# Fitting an antibody to a DUF2849 domain protein

This site posed a mixed chemical problem: exposed leucines needed nonpolar cover, while the backbone, polar side chains and charges beside them needed partners if they were to give up water. The target was a DUF2849 domain-containing protein from Alphaproteobacteria. All structures and binding outcomes here were predicted, with no affinity measurements behind them.

Target: MPNTAITANRLLDGFVIYLTAEGGWSEHLADAAVATTKERETELLAIAERVAKAGTVIGPYTFKVDAADGRAVPLGQRETLRTLGPSVRTDLGYQAATL

Starting antibody Fv: VH: QVQLPESGPRLVKPSETLSLTCSVSGESISAGIKLWTWIRQHPGKGLEWIGNIHYKGYIYYSPSLKTRLTISIDTSKNQFYLRLNSATAADTAVYYCARAGRIYSPGEEPVLVMAVWGQGTTVTVSS VL: DIVMTQSPLSLPVTPGEPASISCRSSQSLLDSFVGSLLDWYLQKPGQSPQLLIYLVSNRASGVPDRFSGSGSGTYFTLKISRVEAEDVGVYYCMQSLQFPYTFGQGTKVEIK

In silico complex, binder last:
């Protein structure tokens, strides 16, 4: 079973964000919580959906990762582009600088 | 115009490390949304994607080679590299480097596409 | 891994006639934002592969309009409306939905 992490967009600015193990959000994939079991994935997604109901993040979903060198690496092309490219604010290079 | 010549020894002995260099010209390896990619083609066979690297350190390796494979990048030389440890005859192939770059579809959504390829270099692993 | 299966593996053609190559994936290649992540490559004799079609149906720069792609989900087709001698080589489909990216076995097109 592949490992998973959770991503969403921040409502205020549309930035791509990742759920951390502490239950917060980070713009850096390196800080993402990685679920290695379905039980943990379900737990993390529930946290993310609760925050989405509070209206601070949009569209949380799980995505597959590989845990290379202790860092999450997305398996899917869409998630790779989200990690490497700018968010909905296309001039923001923060994602490329933190990878 | 971007070019990706591959170089390295053509003959590798079994159990030794297969090492190749892809030299990137015509653009900087240290910028943008690009995955610098290795692909191989066994004699008389099809294409096999091996792995890639982004200059910021994002790396993915094919699961079948992961335990023996290292892909690395040197931005100051504008090069990226393939190392495959413990070579066997099964690693005999033509090795290509390629650039998976961002292109926008007609609907304006980005995709990664391998539009630029090197000419390929043949590596033989034999005793 | 996503398995890509091409048919036929060998396709002898007469110049001026149409040709059709199919590609099937072991799972859907559909991405909800861009469509199906399926590309086609041509490897002419003695050359490295070159991109022909990306995202099922979009011709790469410089690719003649006699090449067209179609399909969705798990089944895809590359068509050449009138084969020319320069079209000989091995055609590969590839999925880029998720790592590892995987190619079909190739279809060798040759003049009969």

Numbering runs sequentially along each chain. Antibody residues are marked heavy or light, and unmarked residues belong to the target. Each variant was built on and compared with the reference, the best design up to that point.

## The CDR3 loops around Q77

Heavy V111Y replaced a valine that only grazed Q77 and L81. The calculation strongly disfavored it. No reliable pose emerged, so poor tolerance of a bulky ring here was only a guess.

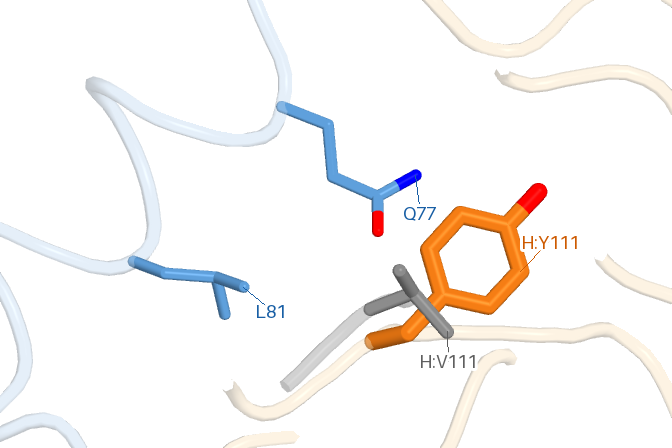
Heavy V111Y near Q77 and L81, with the old side chain gray, the new one orange and target residues blue. In every panel, a dashed line is a polar contact in that particular model; the discussion ignores those that don't recur across predictions.

Heavy V111R/light Y101W changed the same valine and a tyrosine that brushed Q77. This pair was disfavored, again without a dependable pose. Both substitutions added bulk, but neither could be blamed individually.

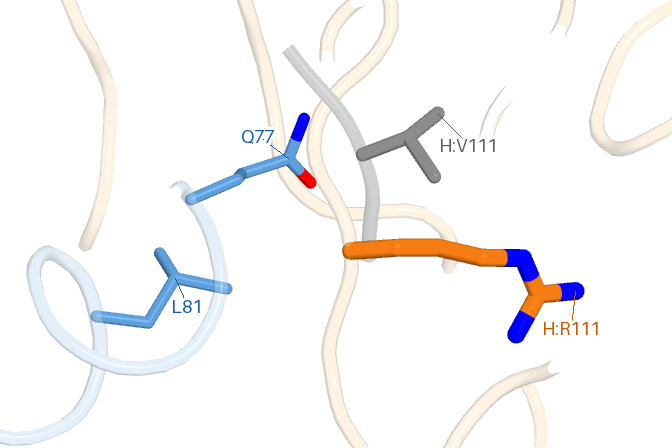
Heavy V111R near Q77 and L81.

In light F99W/Y101F, that tyrosine changed along with a phenylalanine that lay against L75 and hydrogen-bonded to it backbone to backbone. The calculation favored the pair, making it the reference. Light W99 kept those contacts and added packing and a hydrogen bond with T80, plausibly through its indole NH, while light F101 still only brushed Q77. The pose shifted, giving heavy E109 a salt bridge to R78, so the credit could not be assigned cleanly.

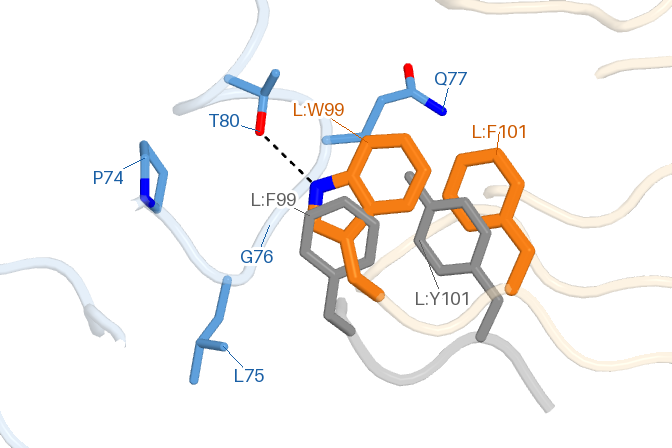
Light F99W/Y101F beside L75, Q77 and T80.

Heavy E109W/L112N altered that bridging glutamate and a leucine that covered Q77 and L81, with a backbone hydrogen bond to Q77. It was disfavored. In a shifted pose, heavy W109 merely rested on R78, and heavy N112 kept the bond and L81 contact but stopped packing against Q77. Losing either charge pairing or nonpolar cover could have mattered.

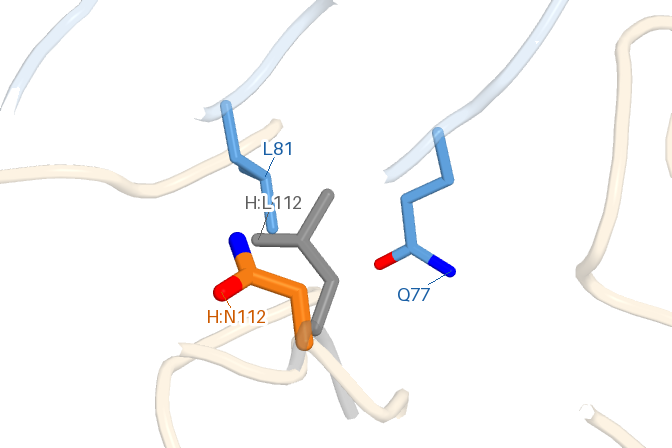
Heavy L112N beside Q77 and L81.

## The heavy-chain rim and light CDR3

Heavy G32Y/light L97F replaced a glycine without lasting target contact and a leucine whose backbone bonded to that of Q77. The calculation disfavored the combination. The pose moved, heavy Y32 reached P86 and light F97 kept the backbone bond, so these contacts did not explain the result.

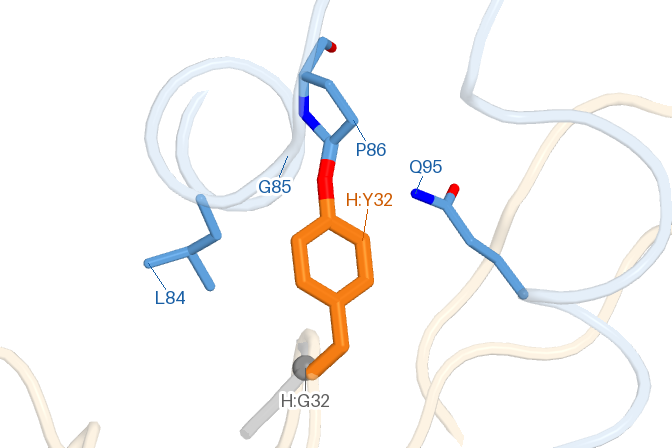
Heavy G32Y near G85 and P86, with the old binder overlaid on the new pose.

Heavy G57M/light W99S changed another noncontacting glycine and the tryptophan against L75 and T80. The variant was strongly disfavored, and its pose was uncertain. Serine could hardly have filled the indole's space, though losing the glycine might also have strained heavy CDR2.

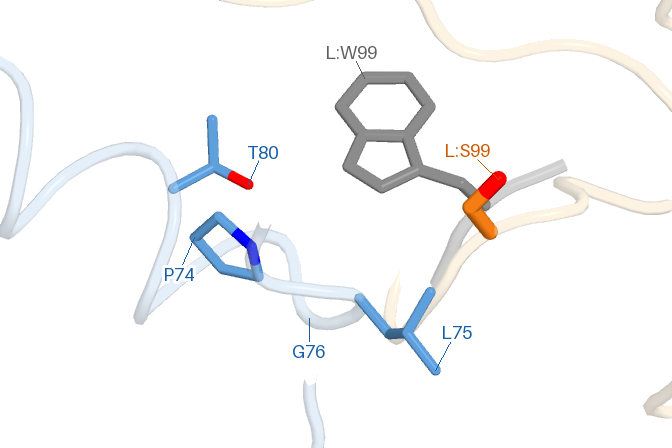
Light W99S beside L75 and T80.

Heavy I33S/R102Q replaced an isoleucine against L84 and G85 and an arginine skimming G85, P86 and S87. The calculation showed no real preference, and the reference stayed. Heavy S33 touched L84 and L99, while heavy Q102 met L81, suggesting that this edge could accept other contacts.

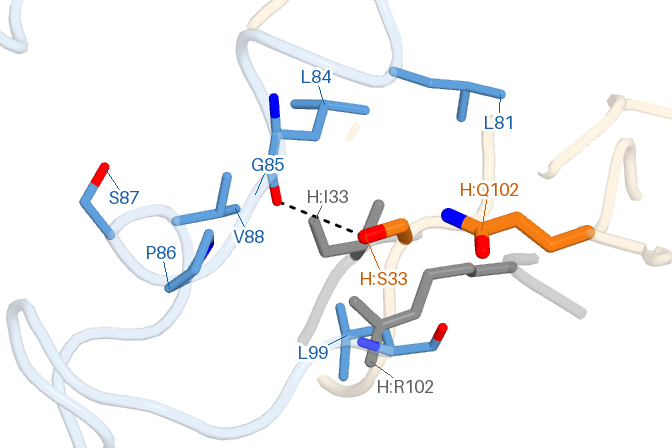
Heavy I33S/R102Q near L81, L84, P86 and L99.

Light F101L, made alone, removed a ring that only brushed Q77. It was disfavored. The leucine had no persistent target contact, and light S96 lost a hydrogen bond to Q77. The ring probably helped position its neighbors.

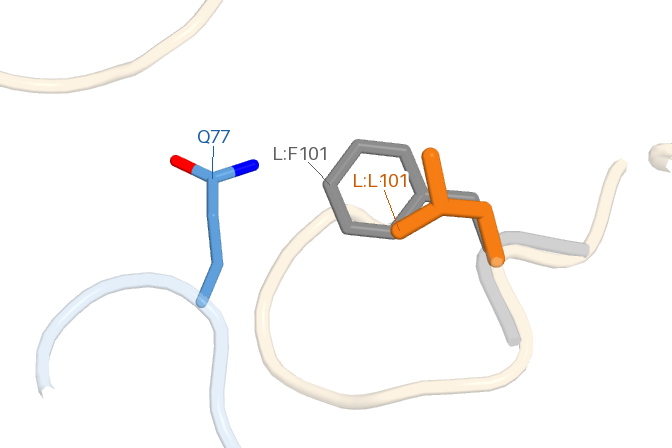
Light F101L near Q77.

## Heavy CDR3 over L81

Heavy Y104W/L112N paired a change at a tyrosine without steady contact with one at the leucine covering Q77 and L81. The calculation disfavored it. The pose shifted, heavy W104 found no stable partner, and heavy N112 again lost packing against Q77. Asparagine seemed a poor cover, though it was never tested alone.

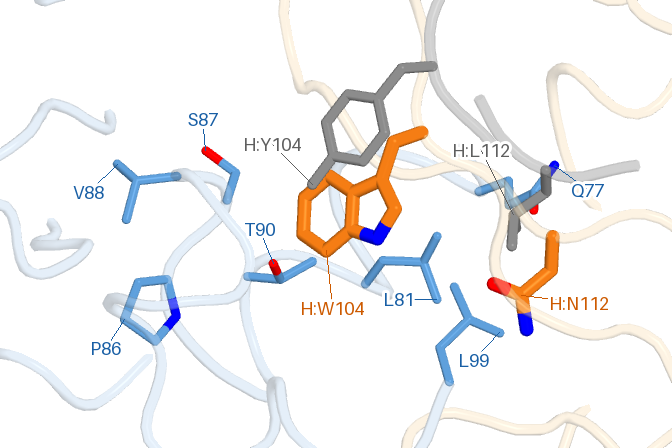
Heavy Y104W/L112N near Q77, L81 and T90.

Heavy Y104F/L112Y changed the same two residues and was also disfavored. Heavy Y112 preserved the leucine's contacts in a shifted pose, and heavy F104 stayed clear of the target. The contacts offered no explanation, and either the added or the removed hydroxyl might have been responsible.

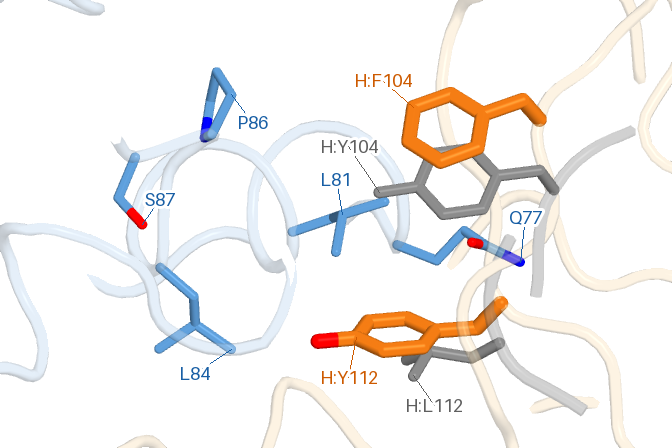
Heavy Y104F/L112Y near Q77, L81 and P86.

## The K64 edge and the helix face

Light Q98E replaced a glutamine in faint contact with L75, G76 and Q77. Favored by the calculation, it became the reference. The glutamate formed a salt bridge with K64, while heavy Y58 gained a hydrogen bond to T83 and light F101 settled against Q77. With side-chain size almost unchanged, complementary charge was the likely cause.

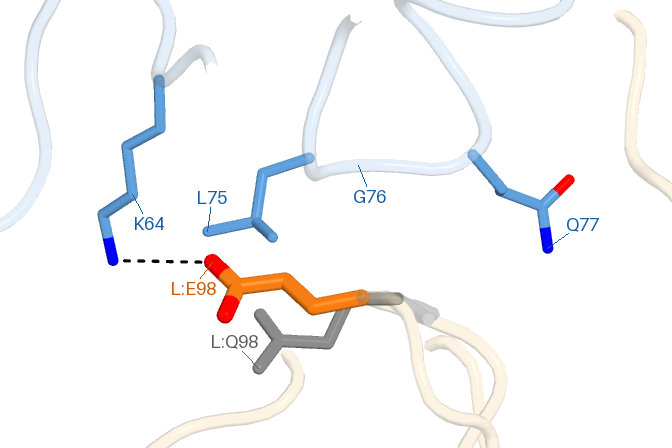
Light Q98E near K64, L75 and Q77.

Heavy H54Y/light F101L changed a histidine on L84 and the phenylalanine now against Q77. This variant was disfavored. Heavy Y54 still met L84 and light D31 gained a salt bridge to R78, but light L101 only grazed Q77. Since light F101L had been disfavored alone, it was the likelier culprit.

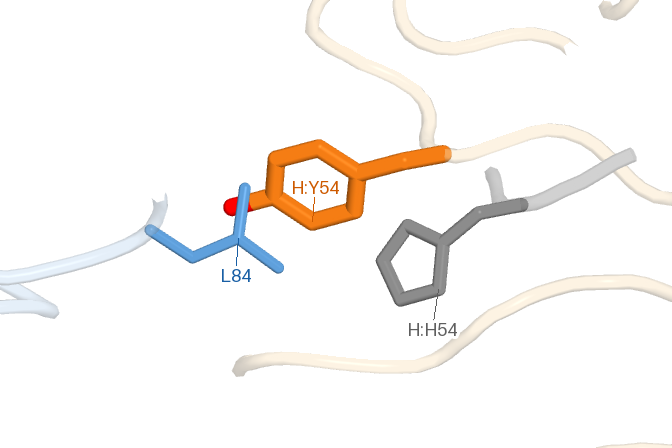
Heavy H54Y beside L84.

Heavy L112F put a ring in place of the leucine over Q77 and L81. It was neither favored nor disfavored and was not carried forward. Phenylalanine kept the packing and backbone bond, and contacts gained elsewhere, including light D31 with R78, brought no net benefit. Either nonpolar side chain apparently sufficed.

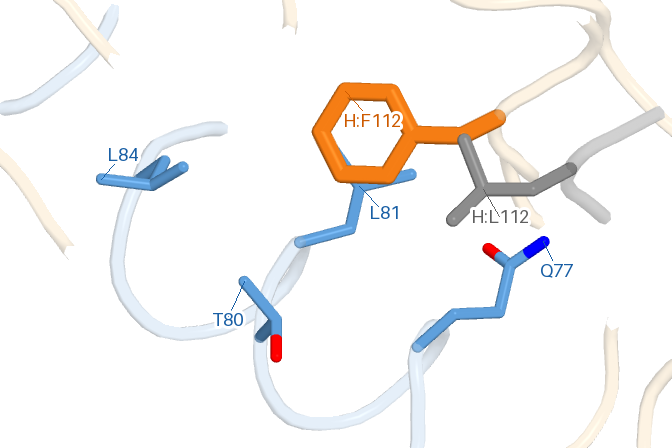
Heavy L112F beside Q77 and L81.

## The light-chain loops along L75 and Q77

Heavy I59T/light W99F replaced a noncontacting isoleucine and the tryptophan that touched L75 and Q77 and hydrogen-bonded to T80. The calculation disfavored the pair. Heavy T59 skimmed V73, and light F99 retained only its L75 contacts. Hydrogen bonds from heavy Y58 to T83 and heavy Y60 to the P74 backbone also disappeared, so either substitution could have loosened this patch.

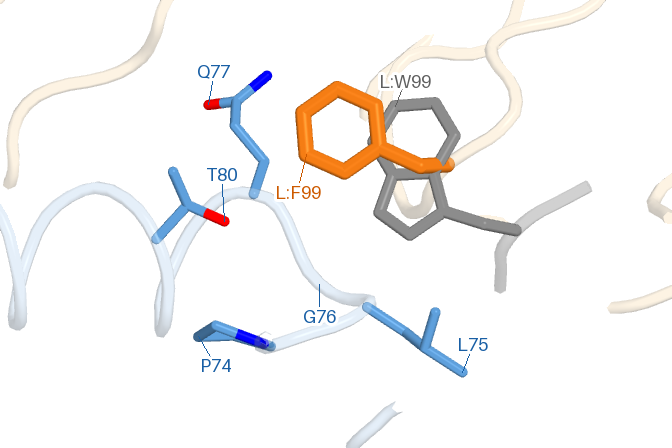
Light W99F beside L75, Q77 and T80.

Heavy S30T/light L37Y changed a serine without steady contact and a leucine at the fringe of Q77. The pair was favored and became the reference. Light Y37 lay against Q77, whereas heavy T30 remained out of contact. Fuller enclosure of the glutamine was the plausible reason, although the tyrosine was not tested alone.

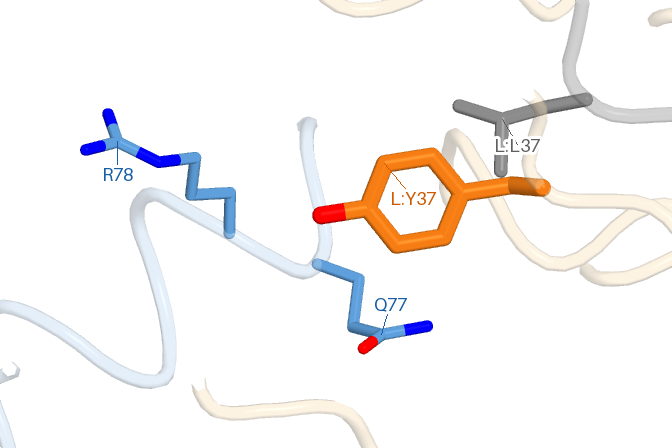
Light L37Y beside Q77 and R78.

Light E98Q/W99Y replaced the glutamate paired with K64 and the tryptophan spanning L75, Q77 and T80. The calculation disfavored it. The K64 salt bridge vanished, and light Y99 kept only the backbone bond to L75. New bonds from heavy K66 to D66 and heavy R102 to the G85 backbone apparently could not compensate.

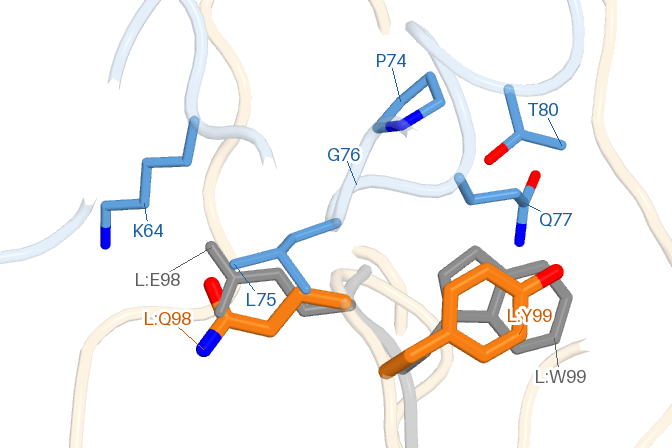
Light E98Q/W99Y near K64, L75, Q77 and T80.

## The whole interface

The best design carried heavy S30T and light L37Y/Q98E/F99W/Y101F. The calculation strongly favored it over the start and modelled its interface with confidence.

Final Fv: VH: QVQLPESGPRLVKPSETLSLTCSVSGESITAGIKLWTWIRQHPGKGLEWIGNIHYKGYIYYSPSLKTRLTISIDTSKNQFYLRLNSATAADTAVYYCARAGRIYSPGEEPVLVMAVWGQGTTVTVSS VL: DIVMTQSPLSLPVTPGEPASISCRSSQSLLDSFVGSYLDWYLQKPGQSPQLLIYLVSNRASGVPDRFSGSGSGTYFTLKISRVEAEDVGVYYCMQSLEWPFTFGQGTKVEIK

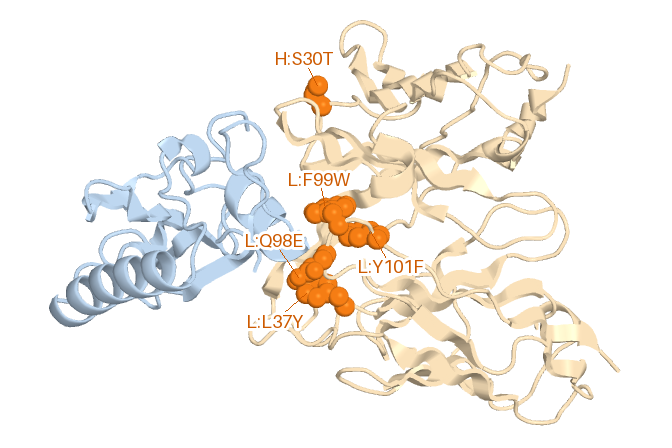
The final complex, with the target pale blue, the binder pale orange and side chains that differ from the start as orange spheres.

The predictions favored surrounding Q77, with hydrogen bonds from light S96 and the backbones of light L97 and heavy L112, and aromatic cover from light Y37, W99 and F101. Tryptophan suited light 99, where it both covered L75 and bonded to T80. Acidic residues at light 98 and heavy 109 matched K64 and R78, with the clearest evidence for light E98. Heavy 112 accepted leucine or phenylalanine over L81, while heavy Y58 and Y60 combined packing with hydrogen bonds around V73, P74, T80 and T83.

The calculation argued against tyrosine at heavy 111 and leucine at light 101. On evidence from paired substitutions only, it also discouraged arginine at heavy 111, asparagine or tyrosine at heavy 112, losing either acidic partner, and anything smaller than tryptophan at light 99.